# Antibody variants against a Rokubacteria UPF0033 protein

The target was a UPF0033 domain-containing protein from unclassified Candidatus Rokubacteria.

Target sequence: MPLGTDRKIDCLGLFCPVPILRVRDAMRQMQPGQVLEMISDDPASPADMQGWAARSGHELLEIDRTGAAFRFVVRKSR

Starting Fv, with heavy (H:) and light (L:) chains each numbered sequentially: VH: QVQLTESGPGLVAPSQSLSITCTVSGFSLTSYYVHWVRQPPGKGLEWLVVIYYNGSTRYNSALKSRLSISKDNSKSQVFLKMNSLQTDDTAMYYCARISYDDYWGQGTTLTVSS VL: DIELTQSPATLSVTPGDSVSLSCRASQSVFGFLHWYQQKSHESPRLLIKYATELMSGIPSRFSGSGSGTDFTLSINSVETEDFGMYFCQQAYKFPLTFGGGTKLEIK

A model of the two together, with the target as the first chain:
């Protein structure tokens, strides 16, 4: 189920760490409280996103699976 | 110190199957990805497959129907299997830690010839 | 698949010359391009990661530039140990792919 999102990025087919770096770059252009959605099918992405969210302090709100893909929803904290 | 060493059959007939083992030391397979890359004689490099630290895999789609990769974390071994060999599968086969790292095995030569 | 086209195929030079090796991607790989050196009978060696980042232990005469689709490896004042093959590799999208290589040889 999608939350209302302010930015969506499609990372299907991308090799690690590309999806995480695109999330980081998109977040730098967003305001606190805004929400980003990212889609990836790299098996490394769930662990990478969890680690990145913990280190950056942003809120990883959702990780959903759809077939071979993962959908991530992250809120910018500051 | 990080080390990867490939071992394989050397010579195989067409239509047979290949099994190559990568034995690693100096790191745990539960913490690092391992890639396989091949190089035909006098030619460039072709990426084959990666096995992630959690056991997930991604294959070169051109070869996916013939490749399988697995590992045994406790033995520090990664296994590459390839079916239906043809003469153009003749190459040096490397296992490697690449992307974030630069550790390659010395390679093992496979010759596919009748 | 992202094709990487390297040119020239062969570059014949005298030690002390400065050279540039080209790698062109069939679609943008942004900055996710690596450069390898491979000497005869050896495994590849990573020189530059992410287009511009020189690996530890690699001489400063090597440098990388470019982004998107056009990338350059530069060697300022080639030394005799630099002769060999050079490959670019994209690490942006599956499948990972390598260029066909440029042979750097003594004139």
């Amino acid at each position: 189920m999608p939350l209302g999102t302010d930015r969506k990025i499609d990372c299907l087919g991308l090799f690690c760490p590309v999806p995480i770096l695109r999330v980081r770059d998109a977040m730098r252009q967003m305001q606190p409280g805004q929400v980003l959605e990212m889609i990836s099918d790299d098996p490394a992405s769930p662990a990478d996103m969890q680690g990145w969210a913990a280190r950056s302090g942003h809120e990883l709100l959702e990780i959903d699976r759809t077939g071979a893909a993962f959908r991530f929803v992250v809120r910018k904290s500051r | 110190q990080v080390q990867l060493t490939e071992s394989g059959p050397g010579l195989v007939a067409p239509s047979q199957s290949l099994s190559i083992t990568c034995t690693v030391s100096g790191f745990s397979l539960t913490s690092y990805y391992v890639h396989w890359v091949r190089q035909p004689p006098g030619k460039g490099l072709e990426w084959l497959v990666v096995i992630y630290y959690n056991g997930s895999t991604r294959y070169n789609s051109a070869l996916k129907s013939r490749l399988s990769i697995s590992k045994d974390n406790s033995k520090s071994q990664v296994f590459l299997k390839m079916n239906s060999l043809q003469t153009d599968d003749t190459a040096m086969y490397y296992c490697a830690r690449i992307s974030y790292d630069d550790y390659w095995g010395q390679g093992t030569t496979l010759t596919v010839s009748s | 698949d992202i094709e990487l086209t390297q040119s020239p195929a062969t570059l014949s030079v005298t030690p002390g010359d400065s050279v540039s090796l080209s790698c062109r991607a069939s679609q943008s790989v942004f900055g996710f391009l690596h450069w390898y050196q491979q000497k005869s009978h050896e495994s590849p060696r990573l020189l530059i990661k992410y287009a511009t980042e020189l690996m530890s232990g690699i001489p400063s005469r090597f440098s990388g530039s470019g982004s998107g689709t056009d990338f350059t490896l530069s060697i300022n004042s080639v030394e005799t140990e630099d002769f060999g093959m050079y490959f670019c590799q994209q690490a942006y999208k599956f499948p990972l792919t390598f260029g066909g290589g440029t042979k750097l040889e003594i004139k």

All structures were computed, and every binding outcome is a prediction from a modeled interface, not a measurement.

## L:Tyr92Ser/L:Leu96Phe

With L:Tyr92Ser/L:Leu96Phe, predicted affinity fell below that of the starting design, which remained the baseline. In CDR-L3, L:Tyr92 had lain against target Leu14 and Val18 and shared a backbone hydrogen bond with target Phe15, which L:Leu96 also touched. The variant could not be placed reliably, so lost packing or crowding were only possible explanations.

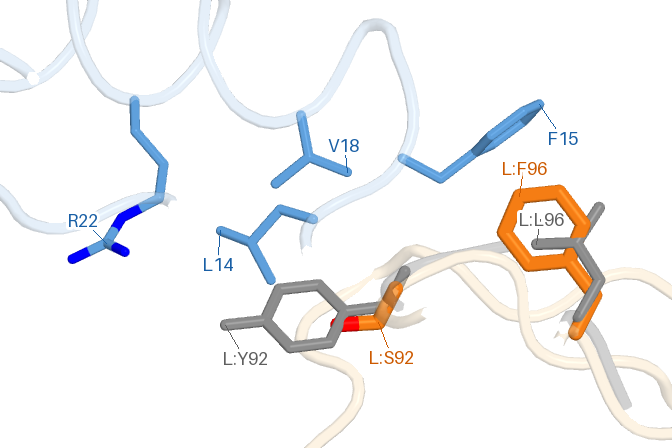
L:Tyr92Ser/L:Leu96Phe overlaid on the earlier pose, with old side chains gray, new ones orange, and target Leu14, Phe15 and Val18 blue. In every panel, a dashed line is a polar contact in that particular model; the text goes by what most predictions agree on, which may be fewer bonds.

## H:Tyr52Gln

Our model estimated that H:Tyr52Gln diminished binding, and it was dropped. This CDR-H2 tyrosine had hydrogen-bonded to target Asp42 while covering Asp42, Pro43 and Ala44. No dependable pose emerged, but glutamine, although able to hydrogen-bond, probably could not replace the ring's broad surface.

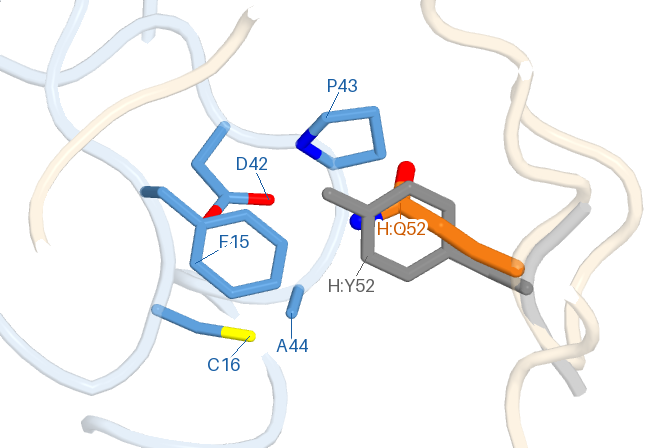
H:Tyr52Gln overlaid on the earlier pose beside target Asp42, Pro43 and Ala44.

## H:Tyr52Phe/L:Tyr92Met

Predicted binding after H:Tyr52Phe/L:Tyr92Met was weaker, so the baseline stood. Phenylalanine kept the ring but lacked a hydroxyl for target Asp42, while methionine replaced the flat ring against target Leu14 and Val18 with a flexible chain. Either change could have mattered, and the variant's placement was uncertain.

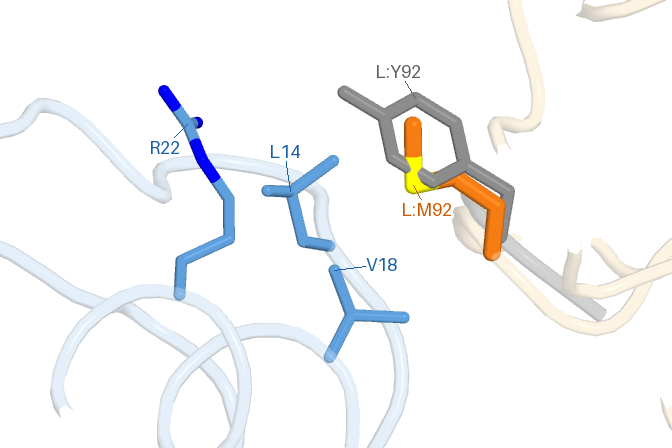
L:Tyr92Met overlaid on the earlier pose near target Leu14 and Val18.

## L:Phe32Leu

The L:Phe32Leu variant was modeled as likely looser than the baseline and was set aside. In CDR-L1, L:Phe32 had rested on the target's helical Val18 and Leu21. The smaller leucine may have covered this hydrophobic patch less well, though there was no trustworthy pose to confirm it.

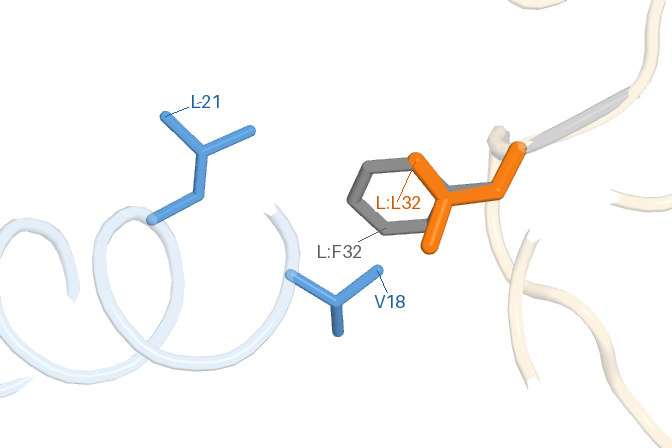
L:Phe32Leu overlaid on the earlier pose against target Val18 and Leu21.

## L:Lys93Arg

With L:Lys93Arg, predicted affinity rose, and the mutation entered the baseline. Arginine preserved this CDR-L3 position's contact with target Leu14 and added a hydrogen bond to the backbone of target Leu12. Its longer reach and multiple donors plausibly suited that loop. Elsewhere, H:Tyr100 gained contact with target Cys16.

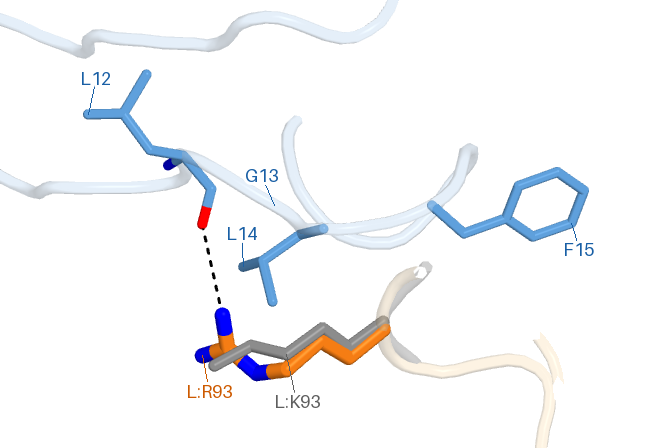
L:Lys93Arg beside target Leu12, Gly13, Leu14 and Phe15.

## H:Tyr100Asp/L:Tyr92Leu

Our model estimated that H:Tyr100Asp/L:Tyr92Leu greatly diminished binding, and the pair was rejected. Two rings disappeared: CDR-H3's H:Tyr100 from target Cys16 and Pro17, and L:Tyr92 from target Leu14 and Val18. The new contacts could not be established. L:Tyr92 had again been replaced in a poorer variant, though never alone.

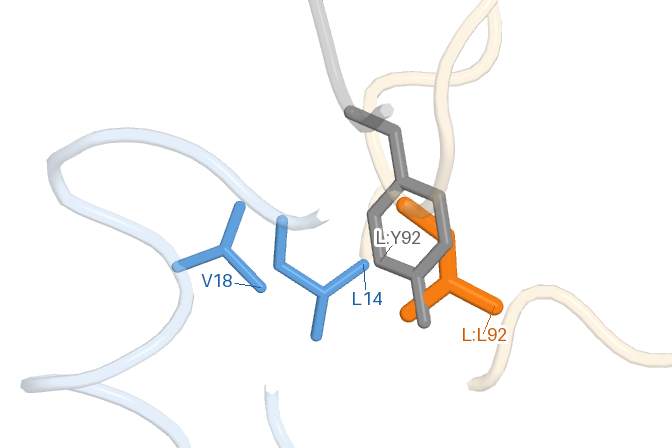
L:Tyr92Leu with target Leu14 and Val18.

## H:Tyr33Glu/L:Phe94Asn

Predicted binding after H:Tyr33Glu/L:Phe94Asn was about the same, leaving the baseline unchanged. In CDR-H1, glutamate lost the tyrosine's contact with target Cys16. In CDR-L3, asparagine gave up target Leu14 but kept Phe15 and the backbone hydrogen bond to Gly13.

Rearrangements may have balanced the losses. H:Trp47 reached target Phe15, H:Tyr53 reached target Ala47, and H:Arg58 moved a hydrogen bond from the backbone of target Asp41 to that of Leu14. Meanwhile, H:Ser99 left target Phe15 and H:Tyr100 left target Cys16.

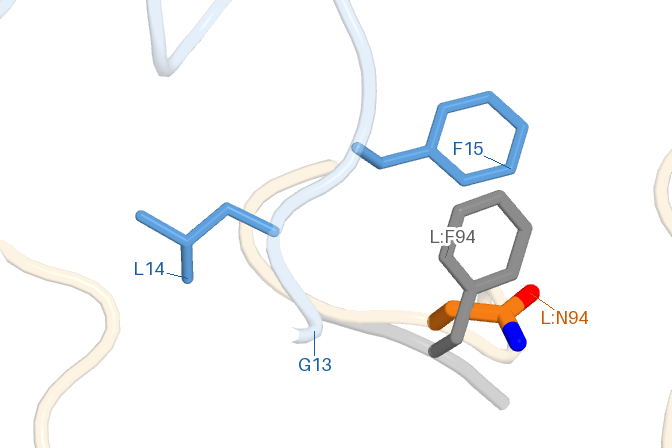
L:Phe94Asn alongside target Gly13, Leu14 and Phe15.

## H:Ser56Ala/H:Tyr100Asp

The H:Ser56Ala/H:Tyr100Asp variant was modeled as likely tighter than the baseline and replaced it. In CDR-H2, alanine retained serine's contact with target Pro43, perhaps suiting that nonpolar ring better. H:Asp100 lost target Cys16 and Pro17 and found no lasting partner. Neither mutation was isolated, but tolerance of aspartate here suggested that L:Tyr92Leu had driven the earlier large loss.

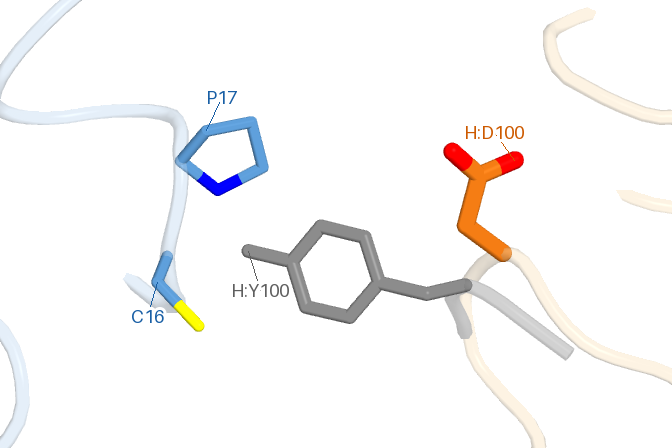
H:Tyr100Asp with target Cys16 and Pro17.

## H:Asp101Glu/L:Ala91Gly

With H:Asp101Glu/L:Ala91Gly, predicted affinity fell, and neither mutation was kept. In CDR-L3, L:Ala91 had sat against target Phe15, whereas glycine only grazed Phe15 and Val18. Neither acid at H:101, in CDR-H3, engaged the target consistently. The missing methyl or an indirect effect on either loop could have been responsible.

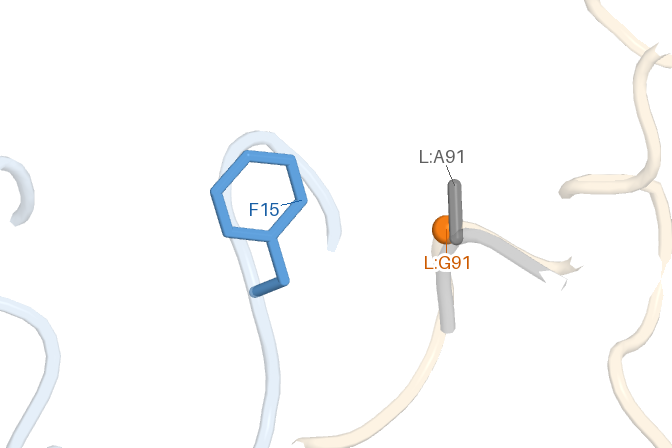
L:Ala91Gly next to target Phe15.

## H:Asp102Asn/L:Phe94Thr

Our model estimated that H:Asp102Asn/L:Phe94Thr left binding essentially unchanged, and the baseline stayed. Position H:102, in CDR-H3, had no stable target contact before or after. L:Thr94 held target Phe15 and the backbone bond to Gly13 but released Leu14. H:Arg58 gained a hydrogen bond to target Leu14's backbone and a salt bridge to Asp42, while L:Ala91 lost target Phe15, possibly an even trade.

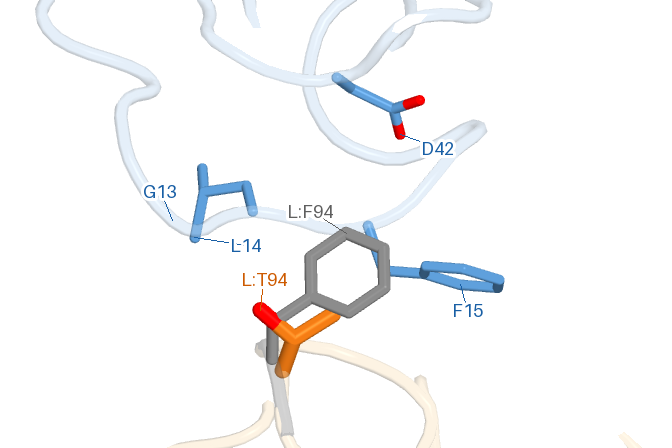
L:Phe94Thr with target Gly13, Leu14, Phe15 and Asp42.

## H:Tyr52Arg/H:Ala56Arg

Predicted binding after H:Tyr52Arg/H:Ala56Arg was far weaker, and both mutations were discarded. H:Tyr52 had bonded to target Asp42 and touched Pro43 and Ala44, with H:Ala56 also against Pro43. Despite the nearby target acids, two long cations near H:Arg58 may have brought crowding and repulsion. The complex was too uncertain to tell.

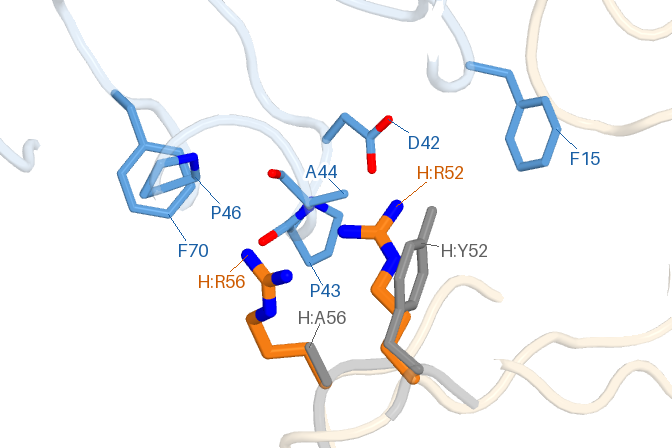
H:Tyr52Arg/H:Ala56Arg overlaid on the earlier pose around target Asp42, Pro43 and Ala44.

## L:Phe30Asp/L:Phe94Thr

The L:Phe30Asp/L:Phe94Thr variant was computed to be likely tighter and became the baseline. L:Thr94 again kept target Gly13 and Phe15 while losing Leu14, with the same gains for H:Arg58 and loss for L:Ala91. Neither residue at L:30, in CDR-L1, made persistent target contact. The contacts therefore did not explain why this pairing outperformed the one with H:Asp102Asn.

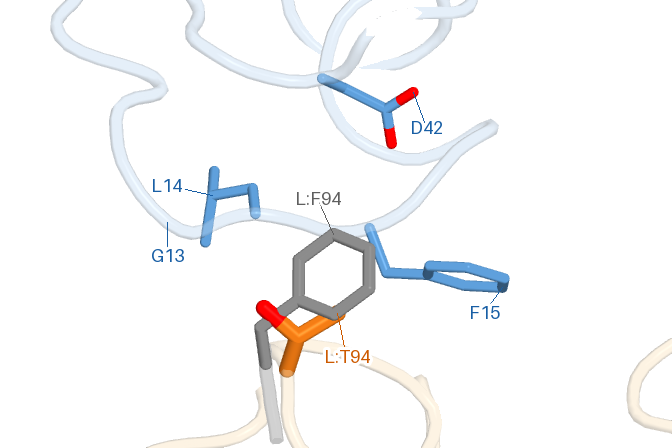
L:Phe94Thr shown with target Gly13, Leu14, Phe15 and Asp42.

## H:Tyr33Leu/L:Thr94Ser

With H:Tyr33Leu/L:Thr94Ser, predicted affinity rose, and both mutations were carried forward. H:Tyr33 had by then touched target Phe15 and Cys16; leucine kept only Phe15. L:Ser94 left target Phe15 but preserved the backbone bond to Gly13, and H:Arg58 now also leaned on Phe15. Smaller side chains may have let the antibody settle around that ring, though their contributions could not be separated.

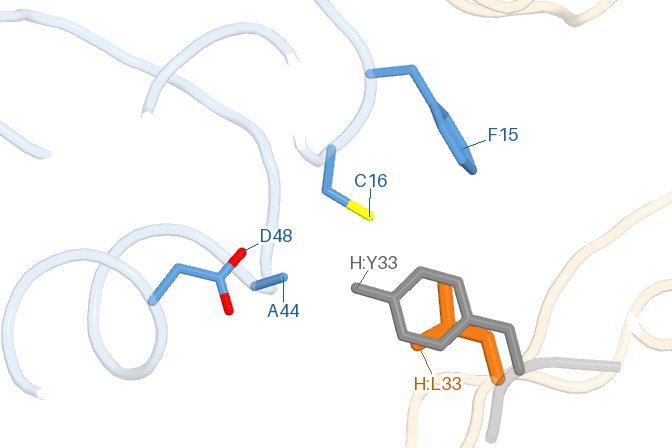
H:Tyr33Leu with target Phe15, Cys16, Ala44 and Asp48.

## H:Tyr52Trp/L:Tyr50Leu

Our model estimated that H:Tyr52Trp/L:Tyr50Leu sharply diminished binding, so the baseline held. Tryptophan removed the hydroxyl available to target Asp42 and added bulk where tyrosine had fitted against Pro43 and Ala44. L:Tyr50, in CDR-L2, had only brushed target Pro17. That made the heavy-chain mutation the likelier cause, although no convincing pose was obtained.

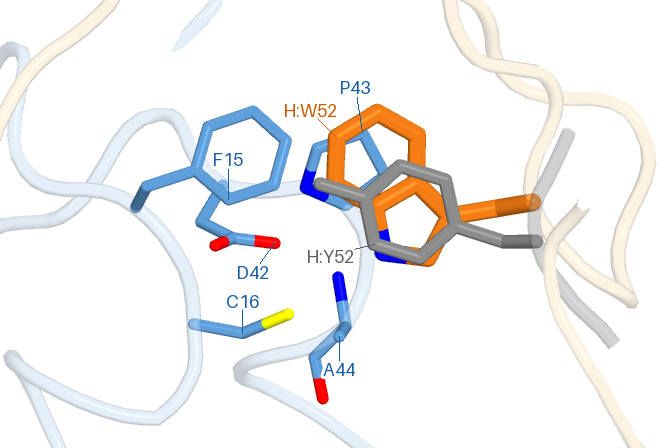
H:Tyr52Trp near target Phe15, Asp42, Pro43 and Ala44.

## H:Asp101Glu/L:Ser94Thr

Predicted binding after H:Asp101Glu/L:Ser94Thr was weaker, and the pair was not retained. Threonine kept the backbone bond to target Gly13 and regained Phe15, but H:Val50 and H:Arg58 both lost that ring. Its extra methyl may have disturbed their packing. However, H:Glu101, again without a steady target partner, had now appeared in two poorer variants and could have acted indirectly.

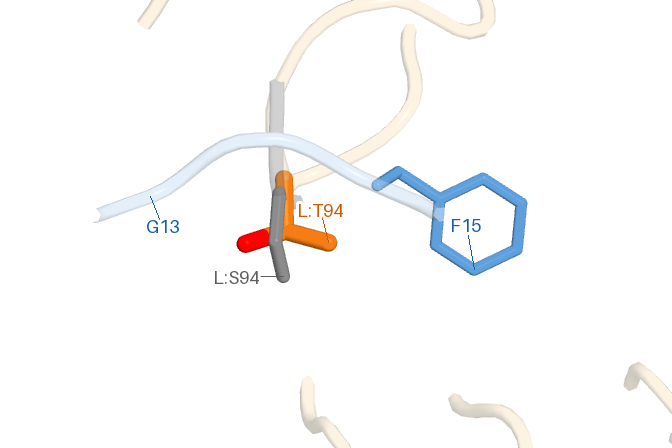
L:Ser94Thr beside target Gly13 and Phe15.

## The resulting design and what the predictions favor

The best design was the baseline established by H:Tyr33Leu/L:Thr94Ser. Relative to the start, it carried H:Tyr33Leu/H:Ser56Ala/H:Tyr100Asp and L:Phe30Asp/L:Lys93Arg/L:Phe94Ser. Its predicted binding was far stronger, with moderate confidence in the modeled interface.

Final sequence: VH: QVQLTESGPGLVAPSQSLSITCTVSGFSLTSYLVHWVRQPPGKGLEWLVVIYYNGATRYNSALKSRLSISKDNSKSQVFLKMNSLQTDDTAMYYCARISDDDYWGQGTTLTVSS VL: DIELTQSPATLSVTPGDSVSLSCRASQSVDGFLHWYQQKSHESPRLLIKYATELMSGIPSRFSGSGSGTDFTLSINSVETEDFGMYFCQQAYRSPLTFGGGTKLEIK

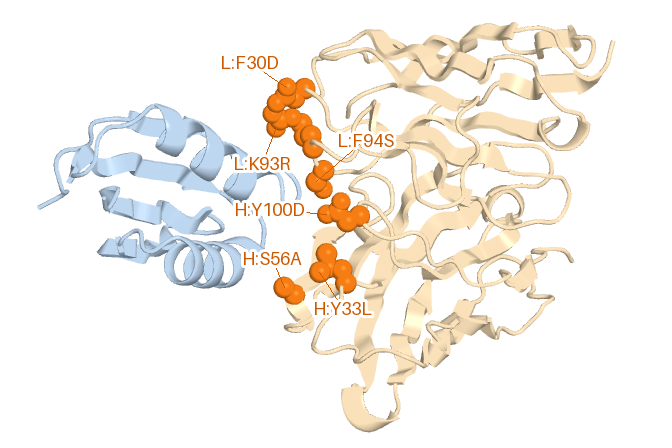
The whole final complex, with the target pale blue, the binder pale orange and side chains that differ from the start as orange spheres.

The predictions favor enclosing target Phe15, here with H:Leu33, H:His35, H:Val50, H:Arg58 and L:Leu96, while hydrogen-bonding to the backbone of its loop. L:Tyr92 and L:Ser94 supplied such bonds through their own backbones, which probably explains why L:94 accepted small polar residues. Arginine at L:93, reaching target Leu12, was the only gain traced to a single mutation. Aromatic rings appear preferable at L:32, against target Val18 and Leu21, and less certainly at L:92.

Along target Asp41 to Ala44, the predictions favor tyrosine at H:52, a small residue at H:56 and the salt bridges of H:Arg58, which was never varied. They discourage replacing H:Tyr52, even with another aromatic, and crowding this acidic stretch with more arginines. Glycine at L:91 and glutamate at H:101 also warrant caution, although both were seen only in paired mutations.